The target is the AbiEi antitoxin C-terminal domain-containing protein from Microbacterium, shown here as a sequence that may be only one domain of it.

Target sequence: MSSAIKFPGDQLSIAELSAAALDGDVVPLGEGYVPTDAPETPWLRARSLAPMLAPAMAATHALAAWVWGALADSPATLTVQRATRQRQNIYPRARIVYRDGFVGDDDLVWFGDVAVTSIERTVADLARVRDIAAIRMMACTHPASIAGAIAWCSHHSRLSGASKASELLQRVGAELNPVENAS

Starting binder, a 64-residue minibinder: MYRRRYFPDLTPEEGRLFDRMLAALRRYRANPDSEEGQESVDEYLDIFFELLRRYRARKRRRAQ

Every structure and every outcome below is a model's computed opinion of the interface, not a measurement made at the bench.

The first mutant carries p.Phe49Tyr, made in the starting design, which serves as the first working design. Phe49 lies on the binder's helix 2, where its aromatic ring rests against the target's Lys6, Val26, Val34 and Pro35. With p.Phe49Tyr, the binder likely ranks below the working design. Tyr49 is modelled with a hydrogen bond to the backbone of the target's Tyr33, but the contacts of the old ring are no longer listed. The likely reason is that one polar contact does not repay the loss of nonpolar packing. Phe49 stays.

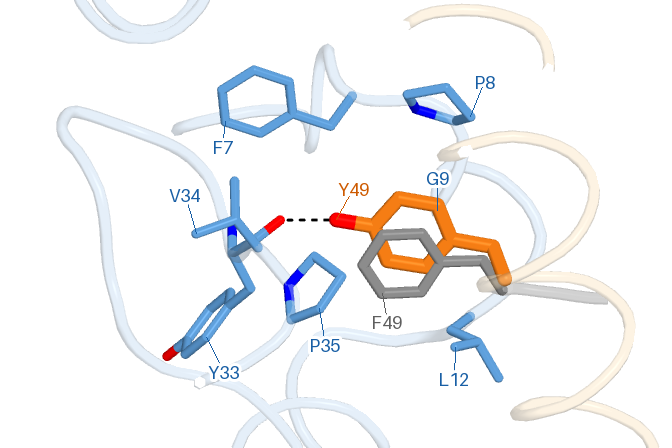
Close-up of p.Phe49Tyr, with the old side chain in gray, the new one in orange, and target residues including Leu12, Tyr33, Val34 and Pro35 in blue. Here and below, any dashes link polar atoms that lie close in one sampled model; the text goes by what most predictions agree on, which may be fewer bonds.

The next mutant carries p.Asp42Ile, also on helix 2. Asp42 is a small, charged residue whose one listed contact is with the target's Ser3. For p.Asp42Ile, the model expects binding to rise. Ile42 now meets the target's Trp43, and the binder's Val41 reaches the same ring. Nearby, Tyr44 gains Ala38 and Leu52 gains Leu12, while the binder's Asp46 gives up its salt bridge with the target's Lys6. A nonpolar side chain probably suits the face of a tryptophan better than a carboxylate does. The mutation is carried forward, and Ile42 belongs to the working design from here on.

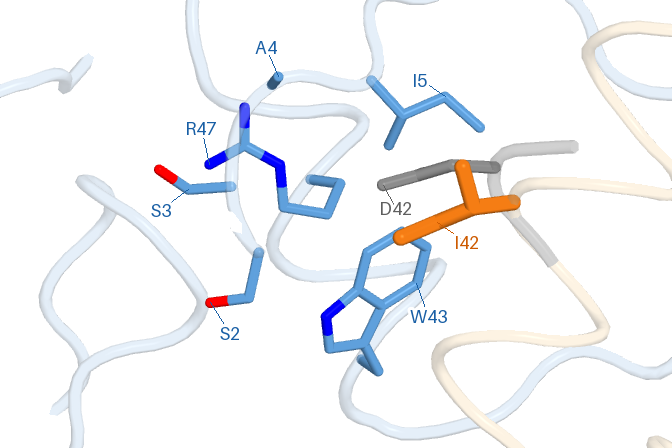
Close-up of p.Asp42Ile beside target residues Ser3, Ala4, Trp43 and Arg47.

The third mutant combines p.Arg4Trp/p.Arg5Gly/p.Leu52Val. In the working design, Arg4 has no steady contact and Arg5 only grazes the target's Asp23; both sit in the binder's N-terminal loop. Leu52, on helix 2, is buried against the target's Leu12, Ala20 and Asp25. The triple mutant is predicted to be far less sticky toward the target. The model no longer places the binder with confidence, so there are no new contacts to interpret. Leu52 had the most to lose, but the three mutations cannot be separated, and none can be blamed alone. The working design is unchanged.

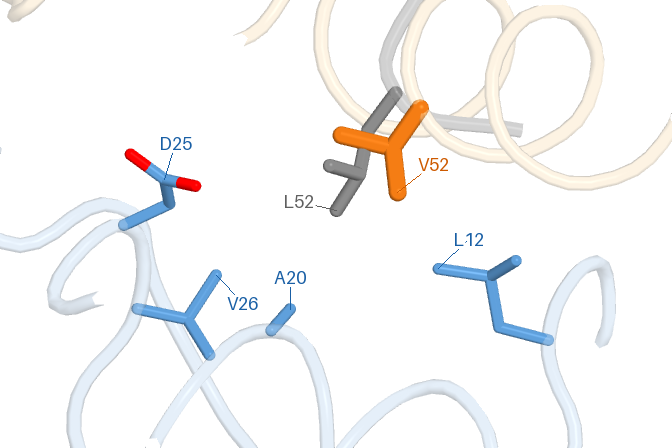
Close-up of p.Leu52Val near target residues Leu12, Ala20, Asp25 and Val26.

The fourth mutant carries p.Arg29His on the binder's helix 1. Arg29 forms a hydrogen bond to the backbone of the target's Asp37 and lies along Pro39. Under p.Arg29His, the interface with the target is expected to become weaker. His29 keeps no steady contact. Elsewhere, the binder's Tyr28 loses its hydrogen bond to Thr41, and Arg56 loses its contact with Ala20. Histidine is shorter than arginine, which may be why it fails to replace either interaction. Arg29 is retained.

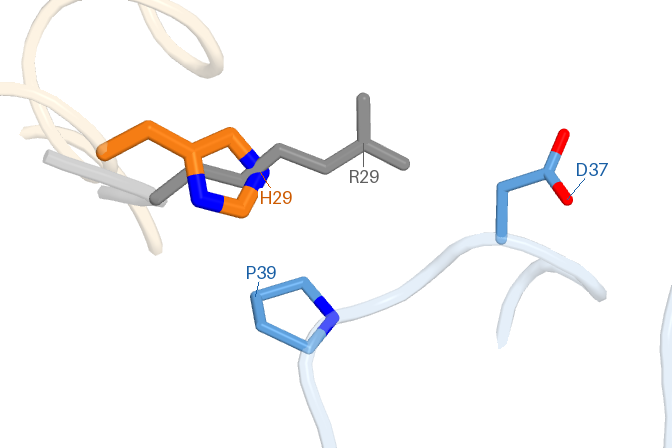
Close-up of p.Arg29His beside target residues Asp37 and Pro39.

The fifth mutant returns to position 49 with p.Phe49Leu/p.Arg60Ile. Phe49 now touches the target's Pro8, Val26, Val34 and Pro35, while Arg60, further along helix 2, forms a salt bridge with Glu16. Consider this pair, which is predicted to worsen binding by a wide margin. Confidence in the binder's placement is lost, leaving no contacts to compare. The pair removes both an aromatic ring and a positive charge, and this mutant alone cannot say which loss matters more. Neither mutation is kept.

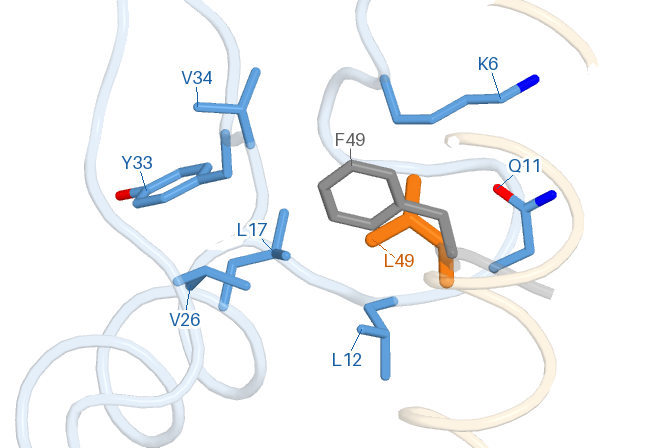
Close-up of p.Phe49Leu among target residues Leu12, Leu17, Val26, Tyr33 and Val34.

The sixth mutant combines p.Arg5Met/p.Leu45Lys/p.Arg56Phe. Arg5 has only a marginal contact with the target's Asp23. Leu45 sits against Pro35, and Arg56 lies over Ala19 and Ala20 while forming a salt bridge with Asp23. With these three mutations, the binder is expected to bind much less tightly. Once more the model offers no placement it trusts. The mutant puts a charge where Leu45 met a proline and removes one where Arg56 met an aspartate; either could plausibly hurt, but their effects are not isolated. The working design stands.

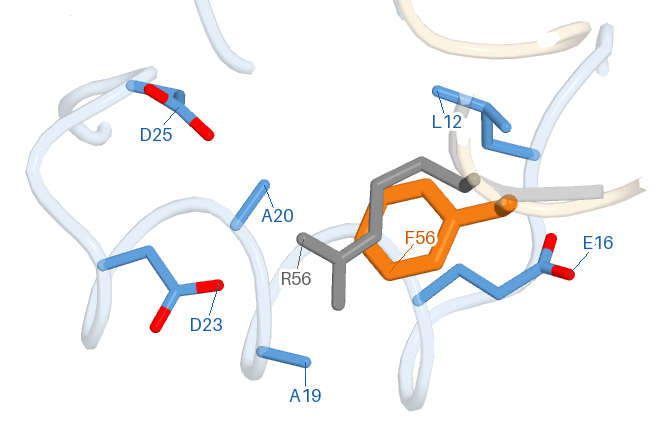
Close-up of p.Arg56Phe near target residues Ala19, Ala20, Asp23 and Asp25.

The seventh mutant carries p.Leu45Ile/p.Arg53His, both on helix 2. Leu45 touches the target's Pro35, and Arg53 touches Leu12. With this pair, the binder likely ranks below the working design. The contacts do not readily explain why. Ile45 reaches Ala4, Pro35, Ala38 and Leu44, and His53 still meets Leu12. Ile42 gains Ala4, Phe49 gains Tyr33, and Glu50 gains a hydrogen bond to Gln11. Against that, Tyr28 loses its hydrogen bond to Thr41, Arg29 leaves Pro39, and Val41 leaves Trp43. A longer list of contacts is evidently no guarantee of a better prediction. Both mutations are dropped.

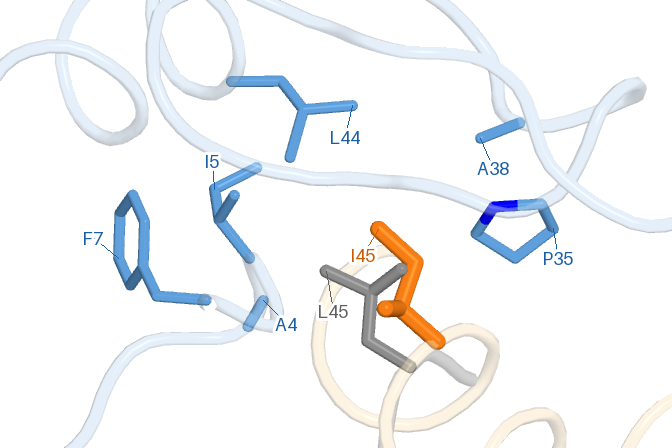
Close-up of p.Leu45Ile among target residues Ala4, Pro35, Ala38 and Leu44.

The eighth mutant carries p.Tyr28Asn on helix 1. Tyr28 rests against the target's Pro39 and Thr41, and forms hydrogen bonds to Thr41 and to the backbone of Pro39. For p.Tyr28Asn, the model expects binding to fall. Asn28 has only a faint contact with Pro39. The binder's Tyr2 gains Asp37 and Leu45 gains Ala4, but Arg29 loses Pro39 and Leu52 loses Leu12. Asparagine is polar but small and has no ring, so it probably cannot cover the proline as tyrosine does. Tyr28 remains.

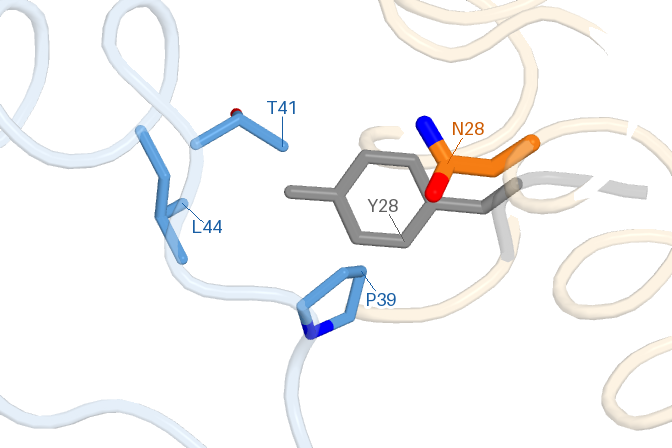
Close-up of p.Tyr28Asn beside target residues Pro39, Thr41 and Leu44.

The ninth mutant carries p.Arg60Gln, which tests the salt bridge between the binder's Arg60 and the target's Glu16 by itself. The mutation is predicted to leave the binder no more and no less sticky toward the target. Gln60, which has no charge, makes no steady contact, and nothing else is listed as changing. The salt bridge therefore seems to add little to the prediction. That makes its loss a less likely full explanation for the earlier failure of p.Phe49Leu/p.Arg60Ile, although isoleucine is not glutamine. Arg60 is kept.

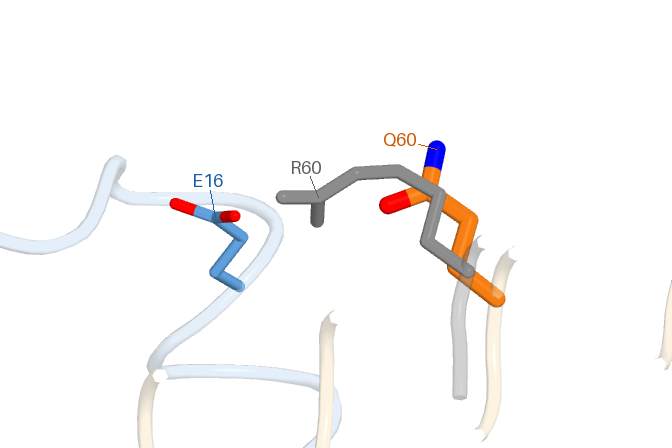
Close-up of p.Arg60Gln beside target residue Glu16.

The tenth mutant combines p.Arg3Tyr/p.Leu45Glu/p.Phe48Tyr. Arg3, in the loop, has a slight contact with the target's Asp37. Leu45 meets Pro35, and Phe48 meets Val26 and Pro35. Under this triple mutation, the interface with the target is predicted to become far weaker. The binder again has no reliable placement. Two of the changes add polarity where the old side chains touched nonpolar residues, which may contribute, though the mutant cannot divide the loss among its three parts. The working design goes on as before.

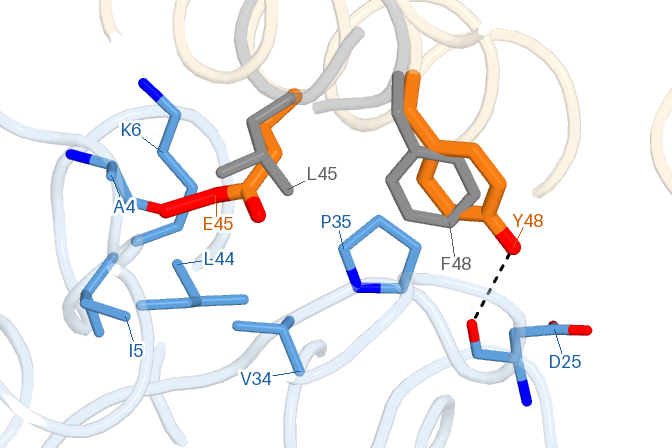
Close-up of p.Leu45Glu/p.Phe48Tyr near target residues Ala4, Val34, Pro35 and Leu44.

The eleventh mutant carries p.Leu22Val/p.Gln38Leu/p.Val41Leu. Leu22, on helix 1, has no steady contact with the target. Gln38 and Val41, on helix 2, both touch Trp43. Consider this trio, which is predicted to improve binding. Leu38 stays on Trp43, Leu41 spans Pro39 and Trp43, and the neighboring Leu45 adds Ala4. Some contacts disappear: Tyr28 no longer reaches Thr41, and Arg29 no longer reaches Pro39. Larger or less polar side chains around the tryptophan are a reasonable explanation, but the three mutations are not tested apart. All three enter the working design.

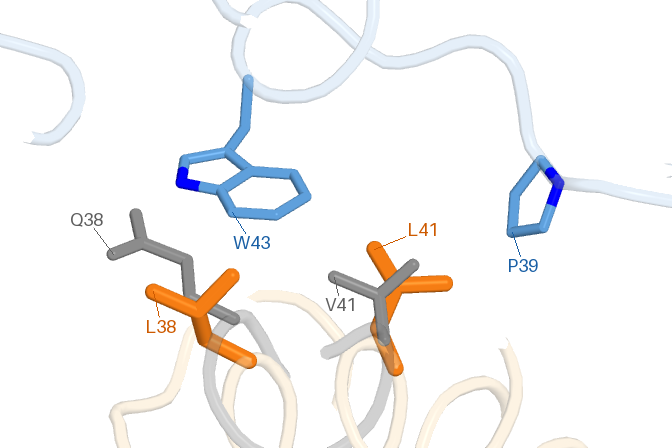
Close-up of p.Gln38Leu/p.Val41Leu around target residues Pro39 and Trp43.

The twelfth mutant carries p.Tyr28His/p.Asp46Glu. In the updated working design, Tyr28 touches only the target's Pro39, and Asp46 has a marginal contact with Ala4. With this pair, the binder is expected to bind more tightly. His28 keeps the contact with Pro39, while Glu46 makes no steady contact. The listed contacts do not explain the gain, nor do they show which mutation brings it. What they do show is that histidine, which also has a ring, can hold the proline where asparagine mostly let it go. Both mutations are carried forward.

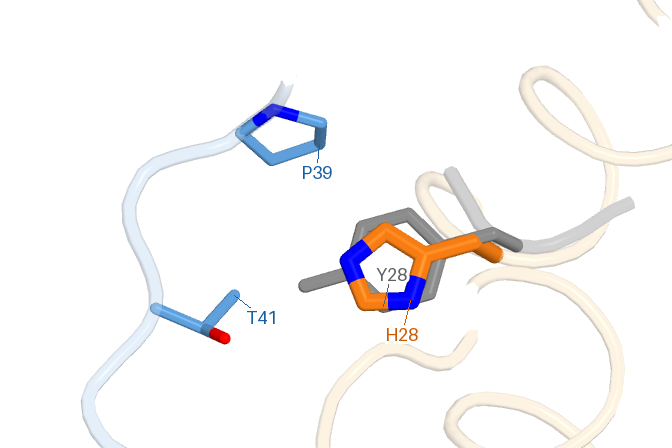
Close-up of p.Tyr28His beside target residues Pro39 and Thr41.

The thirteenth mutant carries p.Leu25Ile/p.Phe48Leu. Leu25, on helix 1, touches the target's Pro39; Phe48, on helix 2, covers Asp25, Val26 and Pro35. With this pair, the binder likely ranks far below the working design. No trustworthy placement remains. Leucine is nonpolar but lacks the aromatic ring of phenylalanine, so lost coverage at position 48 is one possible cause. The change at Leu25 could also contribute. Both original residues stay.

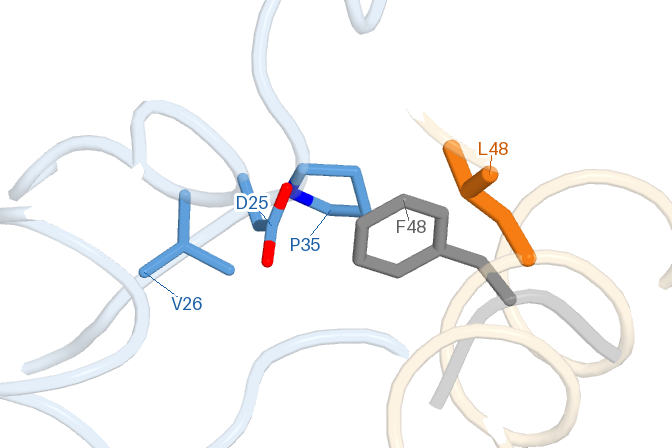
Close-up of p.Phe48Leu near target residues Asp25, Val26 and Pro35.

The fourteenth mutant carries p.Phe49Trp/p.Tyr55Val. Phe49 now touches Val34 and Pro35, and Tyr55 has no steady contact. For this pair, the model expects binding to hold. Trp49 forms a hydrogen bond to the backbone of the target's Ala4 and spreads over Lys6, Leu12, Leu17, Val26, Tyr33 and Val34. Arg5 gains a salt bridge with Asp37, and Arg56 gains Ala20. Leu52, however, trades Leu12 and Ala20 for Asp25, and Arg53 loses Leu12. The bulkier ring may be displacing its neighbors, offsetting what it gains. Val55 still touches nothing steadily. The working design is unchanged.

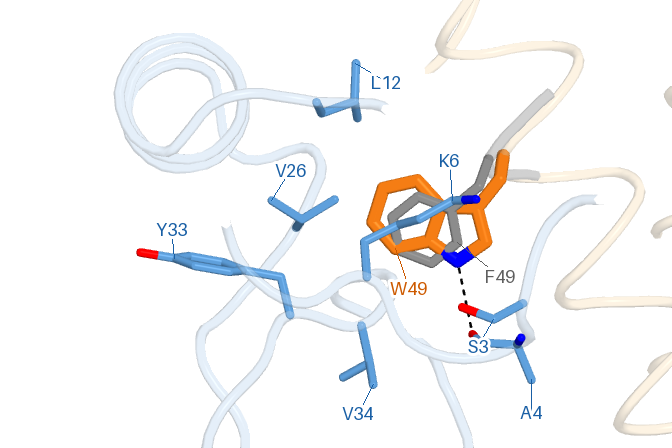
Close-up of p.Phe49Trp, from the mutant that also carries p.Tyr55Val, among target residues Ala4, Lys6, Leu12, Tyr33 and Val34.

The fifteenth mutant carries p.Phe49Trp alone, replacing the same ring against Val34 and Pro35. The mutation is predicted to make the binder neither stickier nor less sticky toward the target. Trp49 again bonds to the backbone of Ala4 and covers the same broad patch, this time including Pro35. Leu52 again exchanges Leu12 and Ala20 for Asp25, and Arg53 again loses Leu12. The balance of gains and losses thus appears without any change at Tyr55. Phe49 is kept.

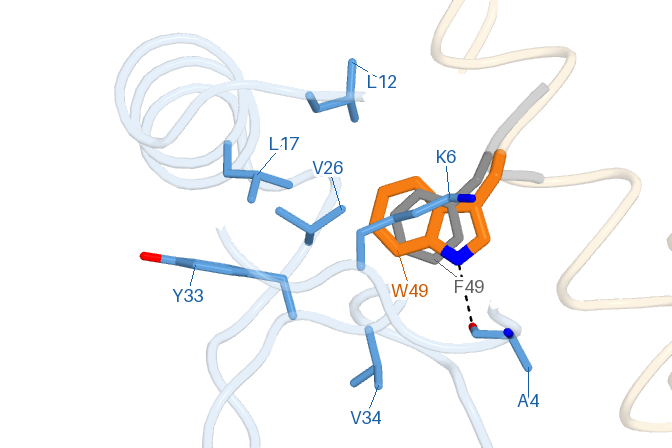
Close-up of p.Phe49Trp alone among target residues Ala4, Lys6, Leu17, Val26 and Tyr33.

The sixteenth mutant carries p.Glu39Arg/p.Phe49Trp. Glu39, on helix 2, has no steady contact with the target, and Phe49 has its usual two. Under this pair, the interface with the target is predicted to become neither stronger nor weaker. Arg39 also finds no steady partner, and Trp49 repeats its hydrogen bond and wide coverage, with the same losses at Leu52 and Arg53. Reversing the charge at position 39 seems to matter little, probably because the side chain does not engage the target. Neither mutation is adopted.

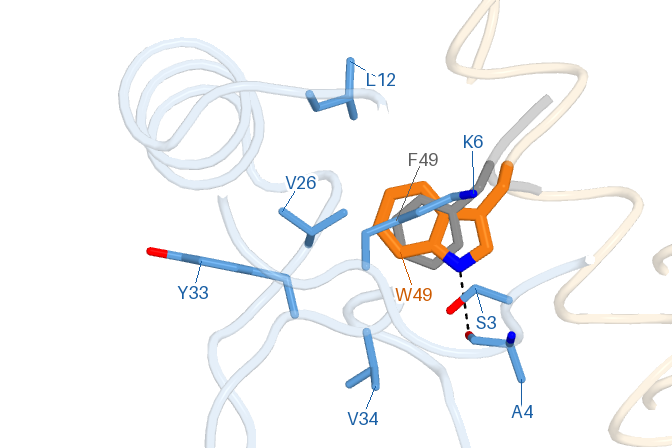
Close-up of p.Phe49Trp, from the mutant that also carries p.Glu39Arg, among target residues Ala4, Lys6, Leu12, Val26 and Val34.

The seventeenth mutant carries p.Arg29Lys/p.Phe49Trp. In the current working design, Arg29 only skims the target's Asp37, a weaker role than it had earlier, and Phe49 meets Val34 and Pro35. Consider this pair, which is predicted to leave binding alone. Lys29 makes no steady contact. Trp49 touches Leu12, Leu17, Val26, Tyr33 and Val34, this time without the hydrogen bond to Ala4, and Leu52 gains Asp25. With so little contact at position 29 to begin with, its loss probably costs little. The working design holds.

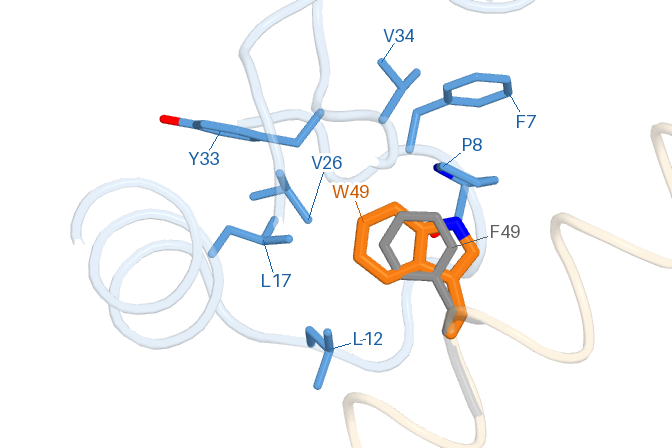
Close-up of p.Phe49Trp, from the mutant that also carries p.Arg29Lys, among target residues Leu12, Leu17, Val26, Tyr33 and Val34.

The eighteenth mutant carries p.Arg29Glu/p.Ile42Thr. Arg29 has its slight contact with Asp37, and Ile42 rests on Trp43. With this pair, the binder is expected to bind less tightly. Glu29 makes no steady contact, and Thr42 leaves the tryptophan for the target's Met1. Tyr2 gains Asp37 and Leu52 gains Asp25, without rescuing the prediction. Threonine is more polar than isoleucine, and a negative charge near Asp37 is unfavorable, so either mutation could be responsible. Both are rejected.

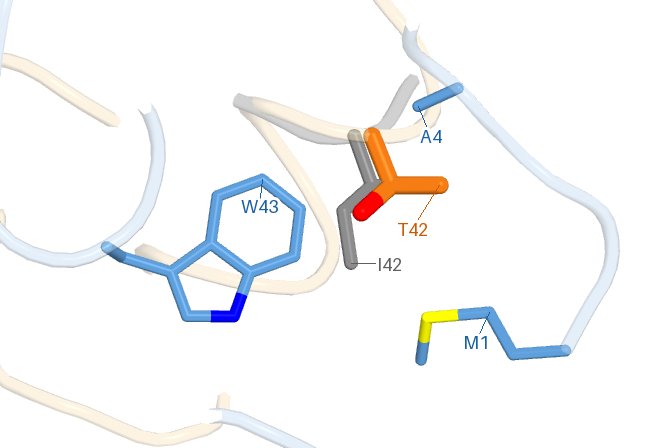
Close-up of p.Ile42Thr near target residues Met1, Ala4 and Trp43.

The best design overall is therefore the one reached with p.Tyr28His/p.Asp46Glu, which also carries p.Leu22Val, p.Gln38Leu, p.Val41Leu and p.Asp42Ile. It is predicted to bind far better than the starting design, and its modelled interface is confident.

Final binder: MYRRRYFPDLTPEEGRLFDRMVAALRRHRANPDSEEGLESLIEYLEIFFELLRRYRARKRRRAQ

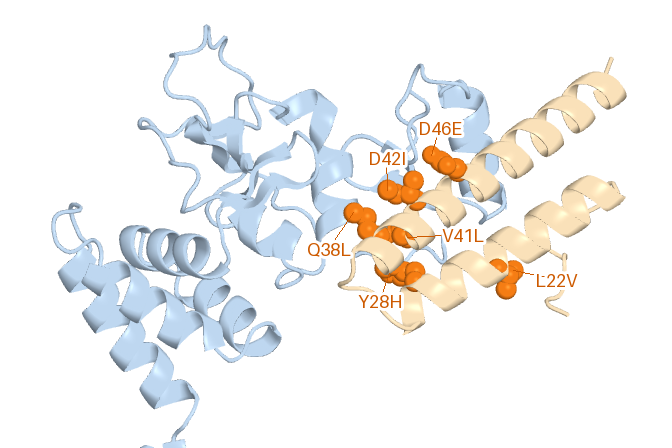
The whole final complex, with the target in pale blue, the binder in pale orange, and the side chains that differ from the starting design as orange spheres.

What the predictions favor on this target is a helix 2 that presents a nonpolar face, with positive charges toward its end. Around the target's Trp43 and Pro39, that means leucine at 38 and 41 and isoleucine at 42. The gain at 42 is seen in isolation, whereas those at 38 and 41 arrive together. Near Val26, Val34 and Pro35, Phe48 and Phe49 carry the interface. Position 49 accepts tryptophan without gain, but tyrosine is predicted to weaken binding, and leucine appears only in a pair that fails badly. Position 48 is less certain, since tyrosine and leucine there were tried only alongside other mutations.

Leu45 and Leu52 are best left as they are, although every mutant that changes them also changes something else. On helix 1, position 28 needs a side chain that can cover Pro39: tyrosine and histidine do so, and asparagine falls short. Arg56 and Lys59 face the acidic Asp23 and suit it by charge, though Lys59 is never varied and Arg56 only in company. Arg60 pairs with Glu16 but seems dispensable, since glutamine does as well. The things to avoid are polar or charged side chains against the nonpolar patch, and small replacements where a ring covers a proline. Contact counting also deserves caution, because broader contact at position 49 brings no predicted gain.